The binder covered a patch of a hexosyltransferase from Pentapetalae, a large group of flowering plants. The patch consisted of a β-strand, the loops at either end of it and the face of a neighboring helix, with a mixture of hydrophobic and charged side chains.

Target sequence: MLQKQLSTTHSSQQILDATSTNSSTEGNQRKKVFMVIGINTAFSSRKRRNSLRETWMPQGEKLEKLEKEKGIVIKFMIGHSSTPNSILDKEIDSEDAQYKDFFRLDHVEGYYNLSAKTKSFFSSAVAKWDAEFYVKIDDDVHVNLGDKAVWDANLKLS

Starting design, a 66-residue minibinder: QDDDEKDIIILRRISPDKLEFYIIDDDGNIVYYKIIVVNNGPIKEEYFTIDDTDDGISFIDDEILQ

Structure prediction before any mutation:
Amino acid sequence: MLQKQLSTTHSSQQILDATSTNSSTEGNQRKKVFMVIGINTAFSSRKRRNSLRETWMPQGEKLEKLEKEKGIVIKFMIGHSSTPNSILDKEIDSEDAQYKDFFRLDHVEGYYNLSAKTKSFFSSAVAKWDAEFYVKIDDDVHVNLGDKAVWDANLKLS
Amino acid sequence: QDDDEKDIIILRRISPDKLEFYIIDDDGNIVYYKIIVVNNGPIKEEYFTIDDTDDGISFIDDEILQ
């Protein structure tokens, strides 16, 4: 009887773990970082994304090193098209496979509500990363990543 | 909309159960501020609602700007 009850509890826990491993358990084991920067972008803004990549946003090993050594995560944030099997979504997925610098939101693009997309970013980012700062910027902002103290002063009023 | 844009929005963890939420305009001024209390649950999107009754002024905490 006792052994059977423990087995039943274990099976229920396995079902709950399998059901919740998609998101809930990640909150307990979130990667600790200093700052997550979400850059608001659109499907049509590839040129602007490339401009950021060519100026102040690091790529590849430099981006990985920035995260590892300074705890700074930088992602373009974009939702998805309302159209199933959208070519727009496939193009973002292809770009993300190359650069690995997107964070896809549970948000339908073109549904204008800037606060809704921003809300989705913050709730999703807090669920994925344990950070001291979560920052939303737009893709026409230039960020100086050279010094976290200078970055903090620029946010305040430099 | 192109002309009223580009606020920087920051969420800062100040304790295990409290987050600062603030919006910085083009001039570097904090134009919205609140503290979100999180009761040991998932972060809800409604926590980030901008209160319509805020007139967006005035009791902005200057020590954040210092």

All the structures described here were computed, and the binding outcomes are predictions drawn from them, not measurements.

In the starting model, the binder's first strand paired with the target's strand: binder Ile9, Leu11 and Arg13 made backbone hydrogen bonds to target Lys136, Tyr134 and Glu132, respectively. Ile9, Leu11, Phe21 and Phe48 of the binder gathered around Phe122 on the target's helix. A script chose the substitutions, and each variant was built on and compared with the baseline, the best design up to that point.

## Variant 1: position 48

With leucine in place of Phe48, the predicted effect was neutral, and the baseline stayed. In this binder loop, phenylalanine had rested against the target's Lys119, Phe122 and Ser123; leucine kept the first two. The pose shifted, binder Phe21 lost contact with target Phe122, and binder Arg12 formed a salt bridge with target Glu132. A smaller hydrophobic side chain apparently sufficed here.

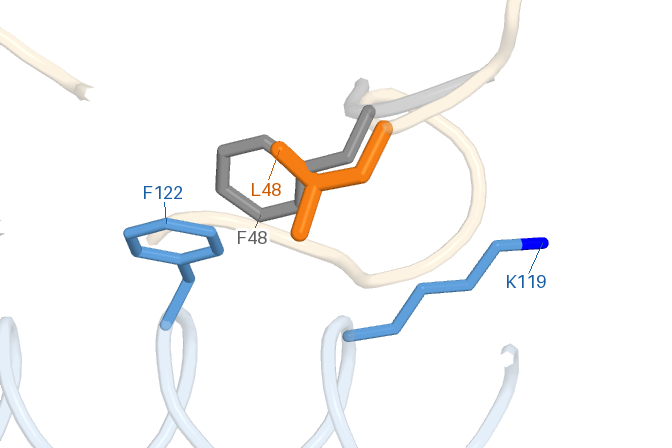
Leucine (orange) in place of Phe48 (gray) beside the target's Lys119 and Phe122 (blue), with the old binder laid onto the new pose. In every panel, a dashed line is a polar contact in that particular model; the description keeps to bonds found in a majority of the models.

## Variant 2: positions 13, 21 and 28

Tryptophan in place of Arg13, asparagine in place of Phe21 and serine in place of Gly28 had a negative predicted effect. The binder could not be placed reliably. Arg13 had sat near the target's like-charged Arg30, but any relief from removing that charge came with a bulky ring at the end of the paired strand and the loss of an aromatic partner for target Phe122. Gly28 had only grazed target Leu157. No single substitution could be blamed.

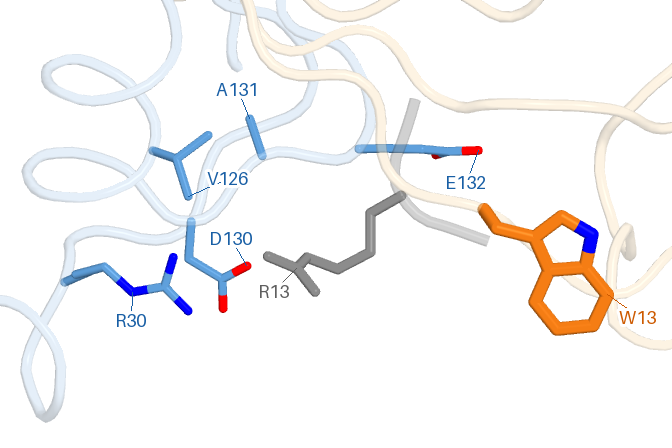
Tryptophan in place of Arg13, laid onto the earlier pose near the target's Arg30, Asp130 and Glu132.

## Variant 3: position 65

Proline in place of Leu65 was predicted to be neutral and was not kept. Neither residue made lasting contact with the target, although the pose shifted. Proline usually disturbs a helix, but so near the end of the binder it probably had little to disrupt.

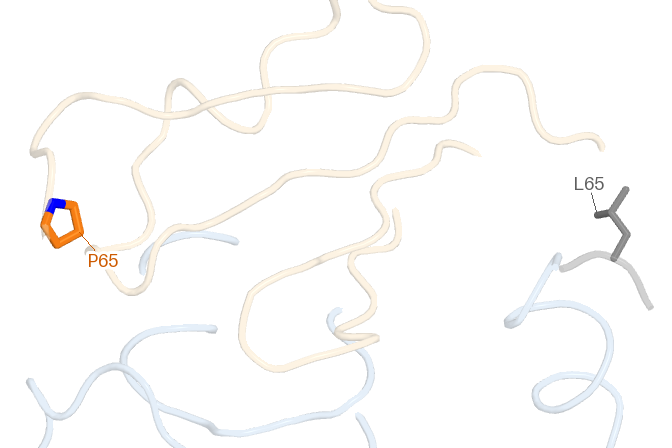
Proline in place of Leu65, with the old binder laid onto the new pose and no target residue close enough to draw.

## Variant 4: position 6

For glycine in place of Lys6, the predicted effect was again neutral, leaving the baseline unchanged. Lysine, in the loop before the binder's first strand, had brushed the target's Asp138 and Asp140. Glycine made a backbone hydrogen bond to Asp138, perhaps helped by its flexibility. In the shifted pose, binder Asp4 also gained a hydrogen bond to target Thr118 and a salt bridge to target Lys136. These extra polar contacts brought no net gain.

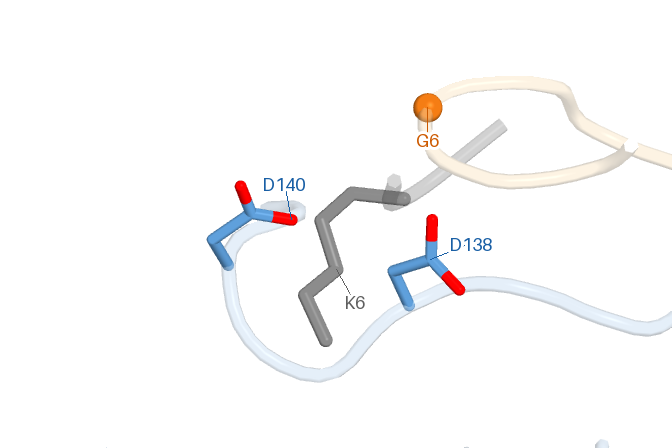
Glycine in place of Lys6 near the target's Asp138 and Asp140.

## Variant 5: positions 11, 12, 28 and 45

This variant had phenylalanine in place of Leu11, tyrosine in place of Arg12, aspartate in place of Gly28 and tyrosine in place of Glu45. The predicted effect was negative, and the binding pose became uncertain. Leu11 had fitted against the target's Phe122 and Tyr134, Arg12 against its Phe133, and Glu45 against its Lys119 and Ser120. Adjacent rings might have crowded the paired strands, though the loop substitutions could also have contributed.

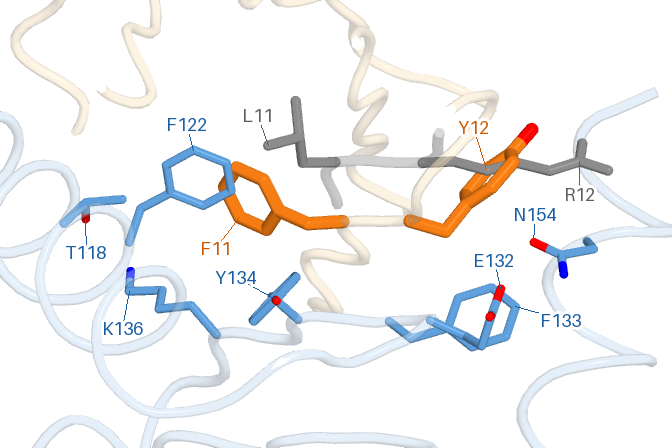
Phenylalanine in place of Leu11 and tyrosine in place of Arg12, with the target's Phe122, Phe133 and Tyr134.

## Variant 6: position 8

Threonine in place of Ile8 gave a neutral prediction and was not carried forward. Isoleucine had lain against the target's Ile137, whereas threonine made only light contact with Val135, Lys136 and Ile137. Elsewhere, binder Asp3 gained contact with target Leu114. Both side chains are β-branched and suit a strand, which may explain why the looser contact was tolerated.

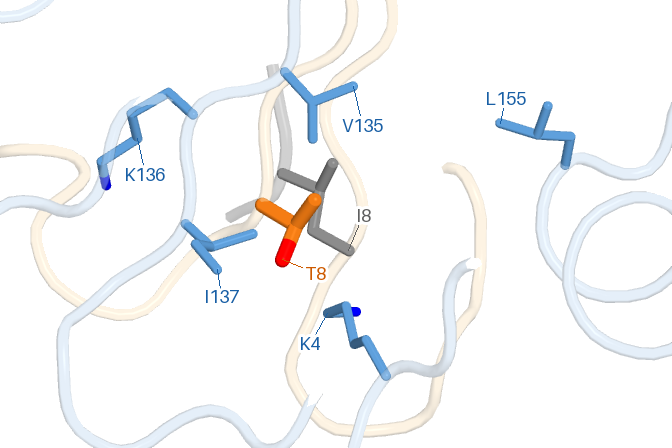
Threonine in place of Ile8 alongside the target's Val135, Lys136 and Ile137.

## Variant 7: positions 7, 9, 10 and 45

The predicted effect of lysine in place of Asp7, valine in place of Ile9, tryptophan in place of Ile10 and histidine in place of Glu45 was negative. No dependable pose emerged. Valine offered less surface to the target's Phe122, and tryptophan needed much more room where Ile10 had met target Val135 and Leu155. Lysine added positive charge near target Lys136, to which Asp7 had hydrogen-bonded. These were possible causes, none of them isolated.

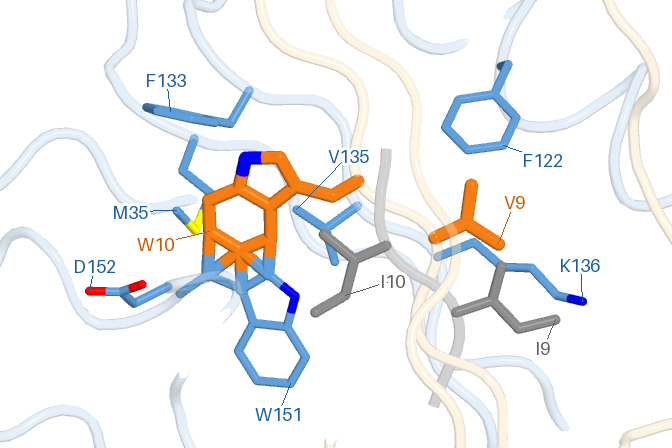
Valine in place of Ile9 and tryptophan in place of Ile10, with the target's Phe122, Val135 and Lys136.

## Variant 8: positions 7, 11, 13 and 21

Combining tyrosine in place of Asp7, glutamine in place of Leu11, lysine in place of Arg13 and glutamate in place of Phe21 produced a negative predicted effect. The model did not settle on a convincing complex. Two hydrophobic neighbors of the target's Phe122 had become polar at once, a plausible cause, while lysine preserved the positive charge near target Arg30.

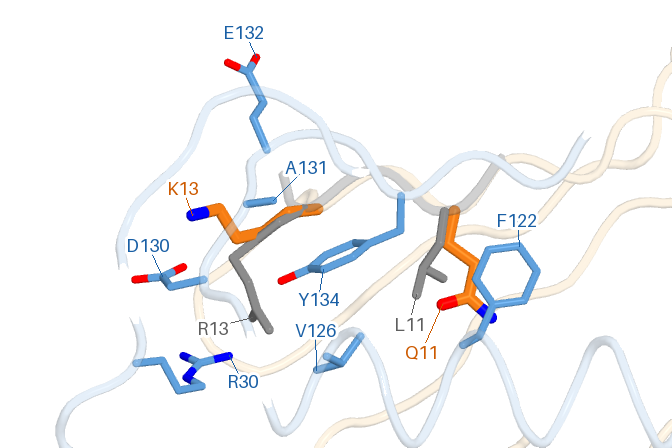
Glutamine in place of Leu11 and lysine in place of Arg13, laid onto the earlier pose near the target's Arg30, Phe122, Glu132 and Tyr134.

## Variant 9: position 9

Phenylalanine in place of Ile9 had a large positive predicted effect, and this variant became the baseline. The new residue retained isoleucine's contacts with the target's Phe122 and Lys136, including the backbone hydrogen bond, and also reached Thr118. Its broad ring probably filled the space between the target's helix and strand more completely. The gain came despite a shift in pose and the loss of the hydrogen bond between binder Asp7 and target Lys136.

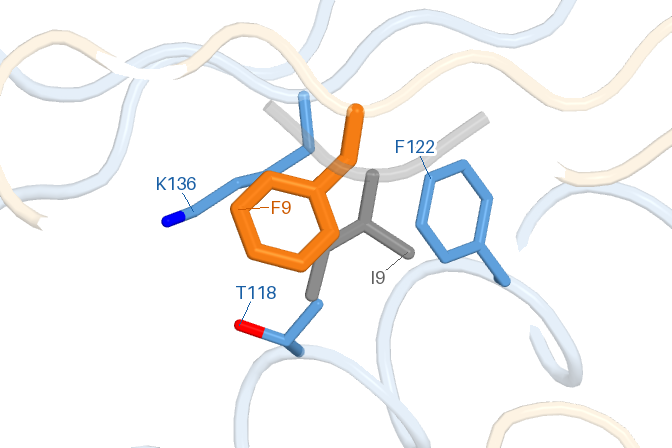
Phenylalanine in place of Ile9 among the target's Thr118, Phe122 and Lys136.

## Variant 10: positions 8, 44 and 45

With glutamate in place of Ile8 and histidine in place of both Lys44 and Glu45, the predicted effect was strongly negative. The binder's position could no longer be modeled with confidence. Glutamate put a charge where isoleucine had met the target's hydrophobic Ile137, and the acidic side chain beside target Lys119 was gone. Either might have mattered; Lys44 had made no persistent contact.

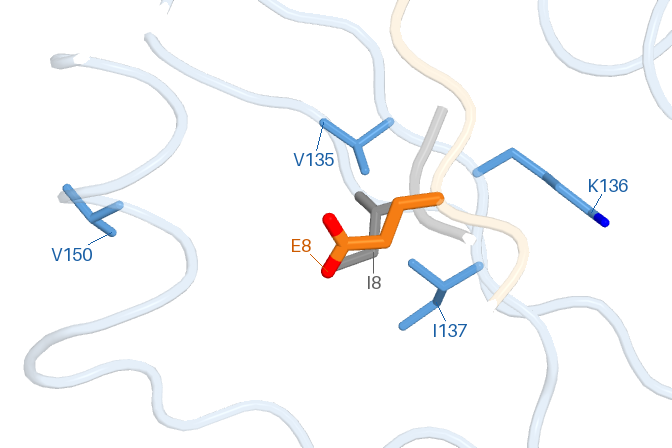
Glutamate in place of Ile8 near the target's Val135, Lys136 and Ile137.

## Variant 11: positions 5, 6, 9 and 21

Tyrosine in place of Glu5, glutamine in place of Lys6, glutamate in place of Phe9 and tyrosine in place of Phe21 together had a negative predicted effect. Binder position 5 lost its faint contacts, position 6 remained marginal, and Tyr21 still met target Phe122. Glu9 kept all of phenylalanine's partners and added a salt bridge to target Lys136. Binder Arg12 formed another with target Glu132 in the shifted pose. One reading was that salt bridges could not make up for the ring beside Phe122, although the other substitutions left this uncertain.

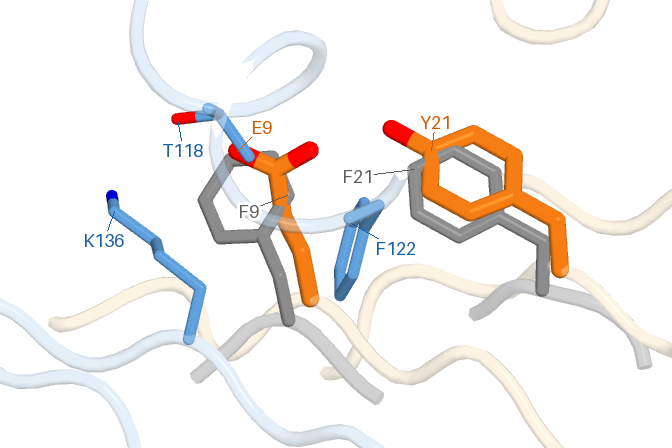
Glutamate in place of Phe9 and tyrosine in place of Phe21, with the target's Thr118, Phe122 and Lys136.

## Variant 12: position 9

On its own, leucine in place of Phe9 was negative in the prediction. Like the original isoleucine, it touched the target's Phe122 and Lys136 but fell short of Thr118. As the pose shifted, binder Glu45 lost target Ser120, and binder Arg12 gained the salt bridge to target Glu132. Since glutamate had reached Thr118 in a variant that also fell behind, the site seemed to favor size and hydrophobic character together.

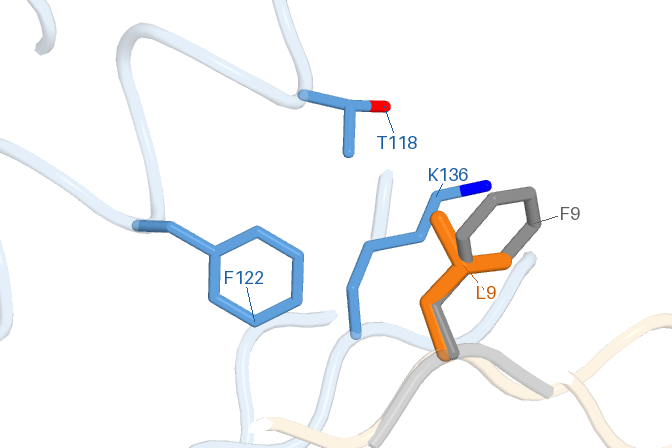
Leucine in place of Phe9 near the target's Thr118, Phe122 and Lys136, with the old binder laid onto the new pose.

## Variant 13: positions 4, 5, 12 and 43

The predicted effect was positive for tyrosine in place of Asp4, arginine in place of Glu5, lysine in place of Arg12 and valine in place of Ile43. All four entered the baseline. The binder adopted a different pose, in which Tyr4 skimmed target Asp140 instead of Asp138 and Arg5 had no stable contact. Lys12 still lay against target Phe133, while Val43 kept target Val126 but lost Ser123. These contacts did not explain the gain. Removing two acidic residues near the target's aspartates may have eased repulsion, but that was not tested separately.

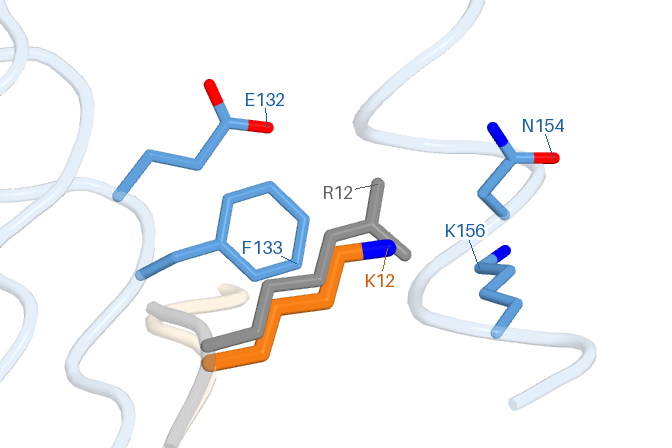
Lysine in place of Arg12 near the target's Glu132 and Phe133.

## Variant 14: position 21

Leucine in place of Phe21 carried a negative predicted effect. From the binder's second strand, it still touched the target's Phe122, and the shifted pose added contacts from binder Arg13 to target Glu132 and from binder Val43 to target Ser123. The contacts alone thus offered no explanation. Phenylalanine's flat, nonpolar ring may simply have fitted Phe122 better.

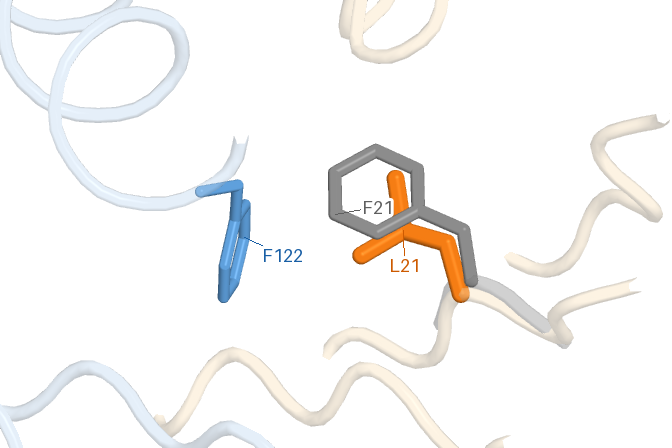
Leucine in place of Phe21 next to the target's Phe122.

## Variant 15: positions 8, 25 and 48

Phenylalanine in place of Ile8, threonine in place of Asp25 and tyrosine in place of Phe48 gave a large negative predicted effect. The binder took up another pose. Phe8 reached target Val141 as well as Ile137, but Tyr48 lost the hold that phenylalanine had on target Lys119, Phe122 and Ser123. Position 25 stayed clear of the target. Added bulk at position 8 or the hydroxyl at position 48 might have drawn the binder's loop away from the helix.

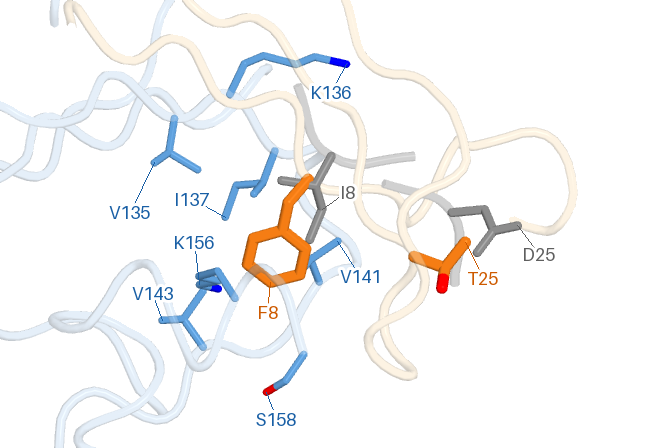
Phenylalanine in place of Ile8 and threonine in place of Asp25, with target residues including Ile137, Val141 and Lys156.

## Variant 16: positions 6, 48 and 60

Glycine in place of Lys6, leucine in place of Phe48 and valine in place of Ile60 were positive in their predicted effect, and formed the new baseline. Gly6 traded lysine's contacts with target Asp138 and Asp140 for a backbone hydrogen bond to Asp138. Leu48 kept target Lys119 and Phe122, and in the shifted pose binder Val43 gained a backbone hydrogen bond to target Ser123. Position 60, in the binder's helix, remained off the interface. The first two substitutions had each been neutral in the starting design, so the benefit could have come from their combination, the changed background or Val60.

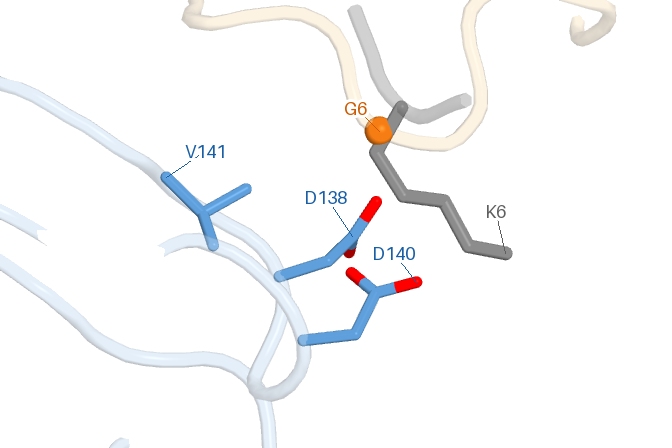
Glycine in place of Lys6 near the target's Asp138, Asp140 and Val141.

## Variant 17: positions 9, 12 and 45

For leucine in place of Phe9, glutamine in place of Lys12 and arginine in place of Glu45, the predicted effect was strongly negative. Leu9 again missed target Thr118, while Gln12 retained target Phe133. Arg45 lost target Lys119 and Ser120, possibly repelled by the lysine. In the shifted pose, binder Leu48 and Thr49 also lost Lys119, and binder Val43 lost its hydrogen bond to target Ser123. Binder Arg13 gained a salt bridge to target Asp130 and contact with Glu132, evidently too little to compensate. Leu9 was already known to be unfavorable, and the loosened loop probably added to the cost.

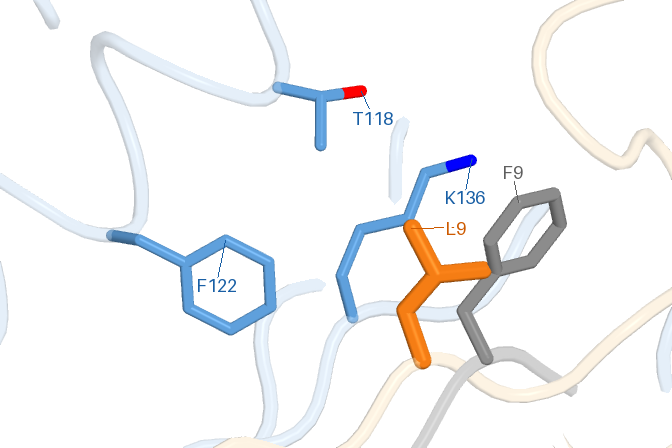
Leucine in place of Phe9 beside the target's Thr118, Phe122 and Lys136.

## The resulting design

Variant 16 was the best overall, with a confidently modeled interface and a large predicted improvement over the start. It carried forward Tyr4, Arg5, Gly6, Phe9, Lys12, Val43, Leu48 and Val60.

Final sequence: QDDYRGDIFILKRISPDKLEFYIIDDDGNIVYYKIIVVNNGPVKEEYLTIDDTDDGISFVDDEILQ

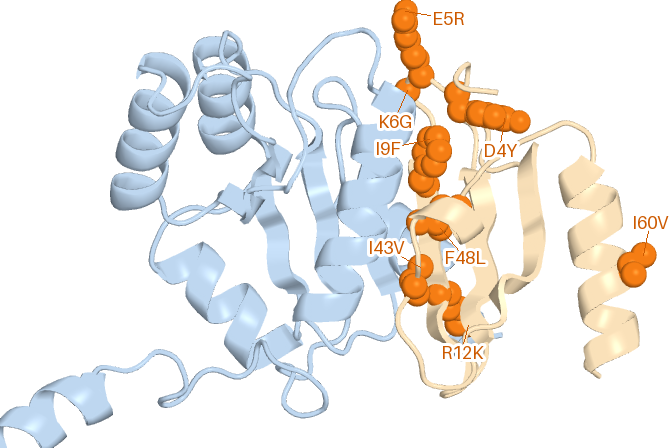
The final complex, with the target in pale blue, the binder in pale orange and the side chains that differ from the start as orange spheres.

## What the target wanted

The predictions favored a binder strand paired with the target's strand through backbone hydrogen bonds at binder positions 9, 11 and 13, together with a hydrophobic cluster around target Phe122. The clearest preference was for phenylalanine at binder position 9, where it outdid both isoleucine and leucine. Phenylalanine also beat leucine at position 21. Leu11 and either leucine or phenylalanine at position 48 completed the cluster.

Along the rest of the binder's strand, the favored designs had isoleucines at positions 8 and 10 against target Ile137 and Val135, and a long, basic side chain at position 12 against target Phe133. Threonine was tolerated at position 8. In the best model, binder Gly6 hydrogen-bonded to target Asp138, while binder Val43, Glu45 and Thr49 held the target's helix at Lys119, Ser120, Ser123 and Val126.

The predictions argued against shrinking the rings at binder positions 9 and 21. They also disfavored polar replacements around target Phe122, bulky rings at binder positions 8, 10 and 11, a charge at position 8 and the replacement of Glu45, though these warnings rested only on combined substitutions. Added salt bridges did not coincide with a better prediction, and were no replacement for close hydrophobic fit between the target's helix and strand.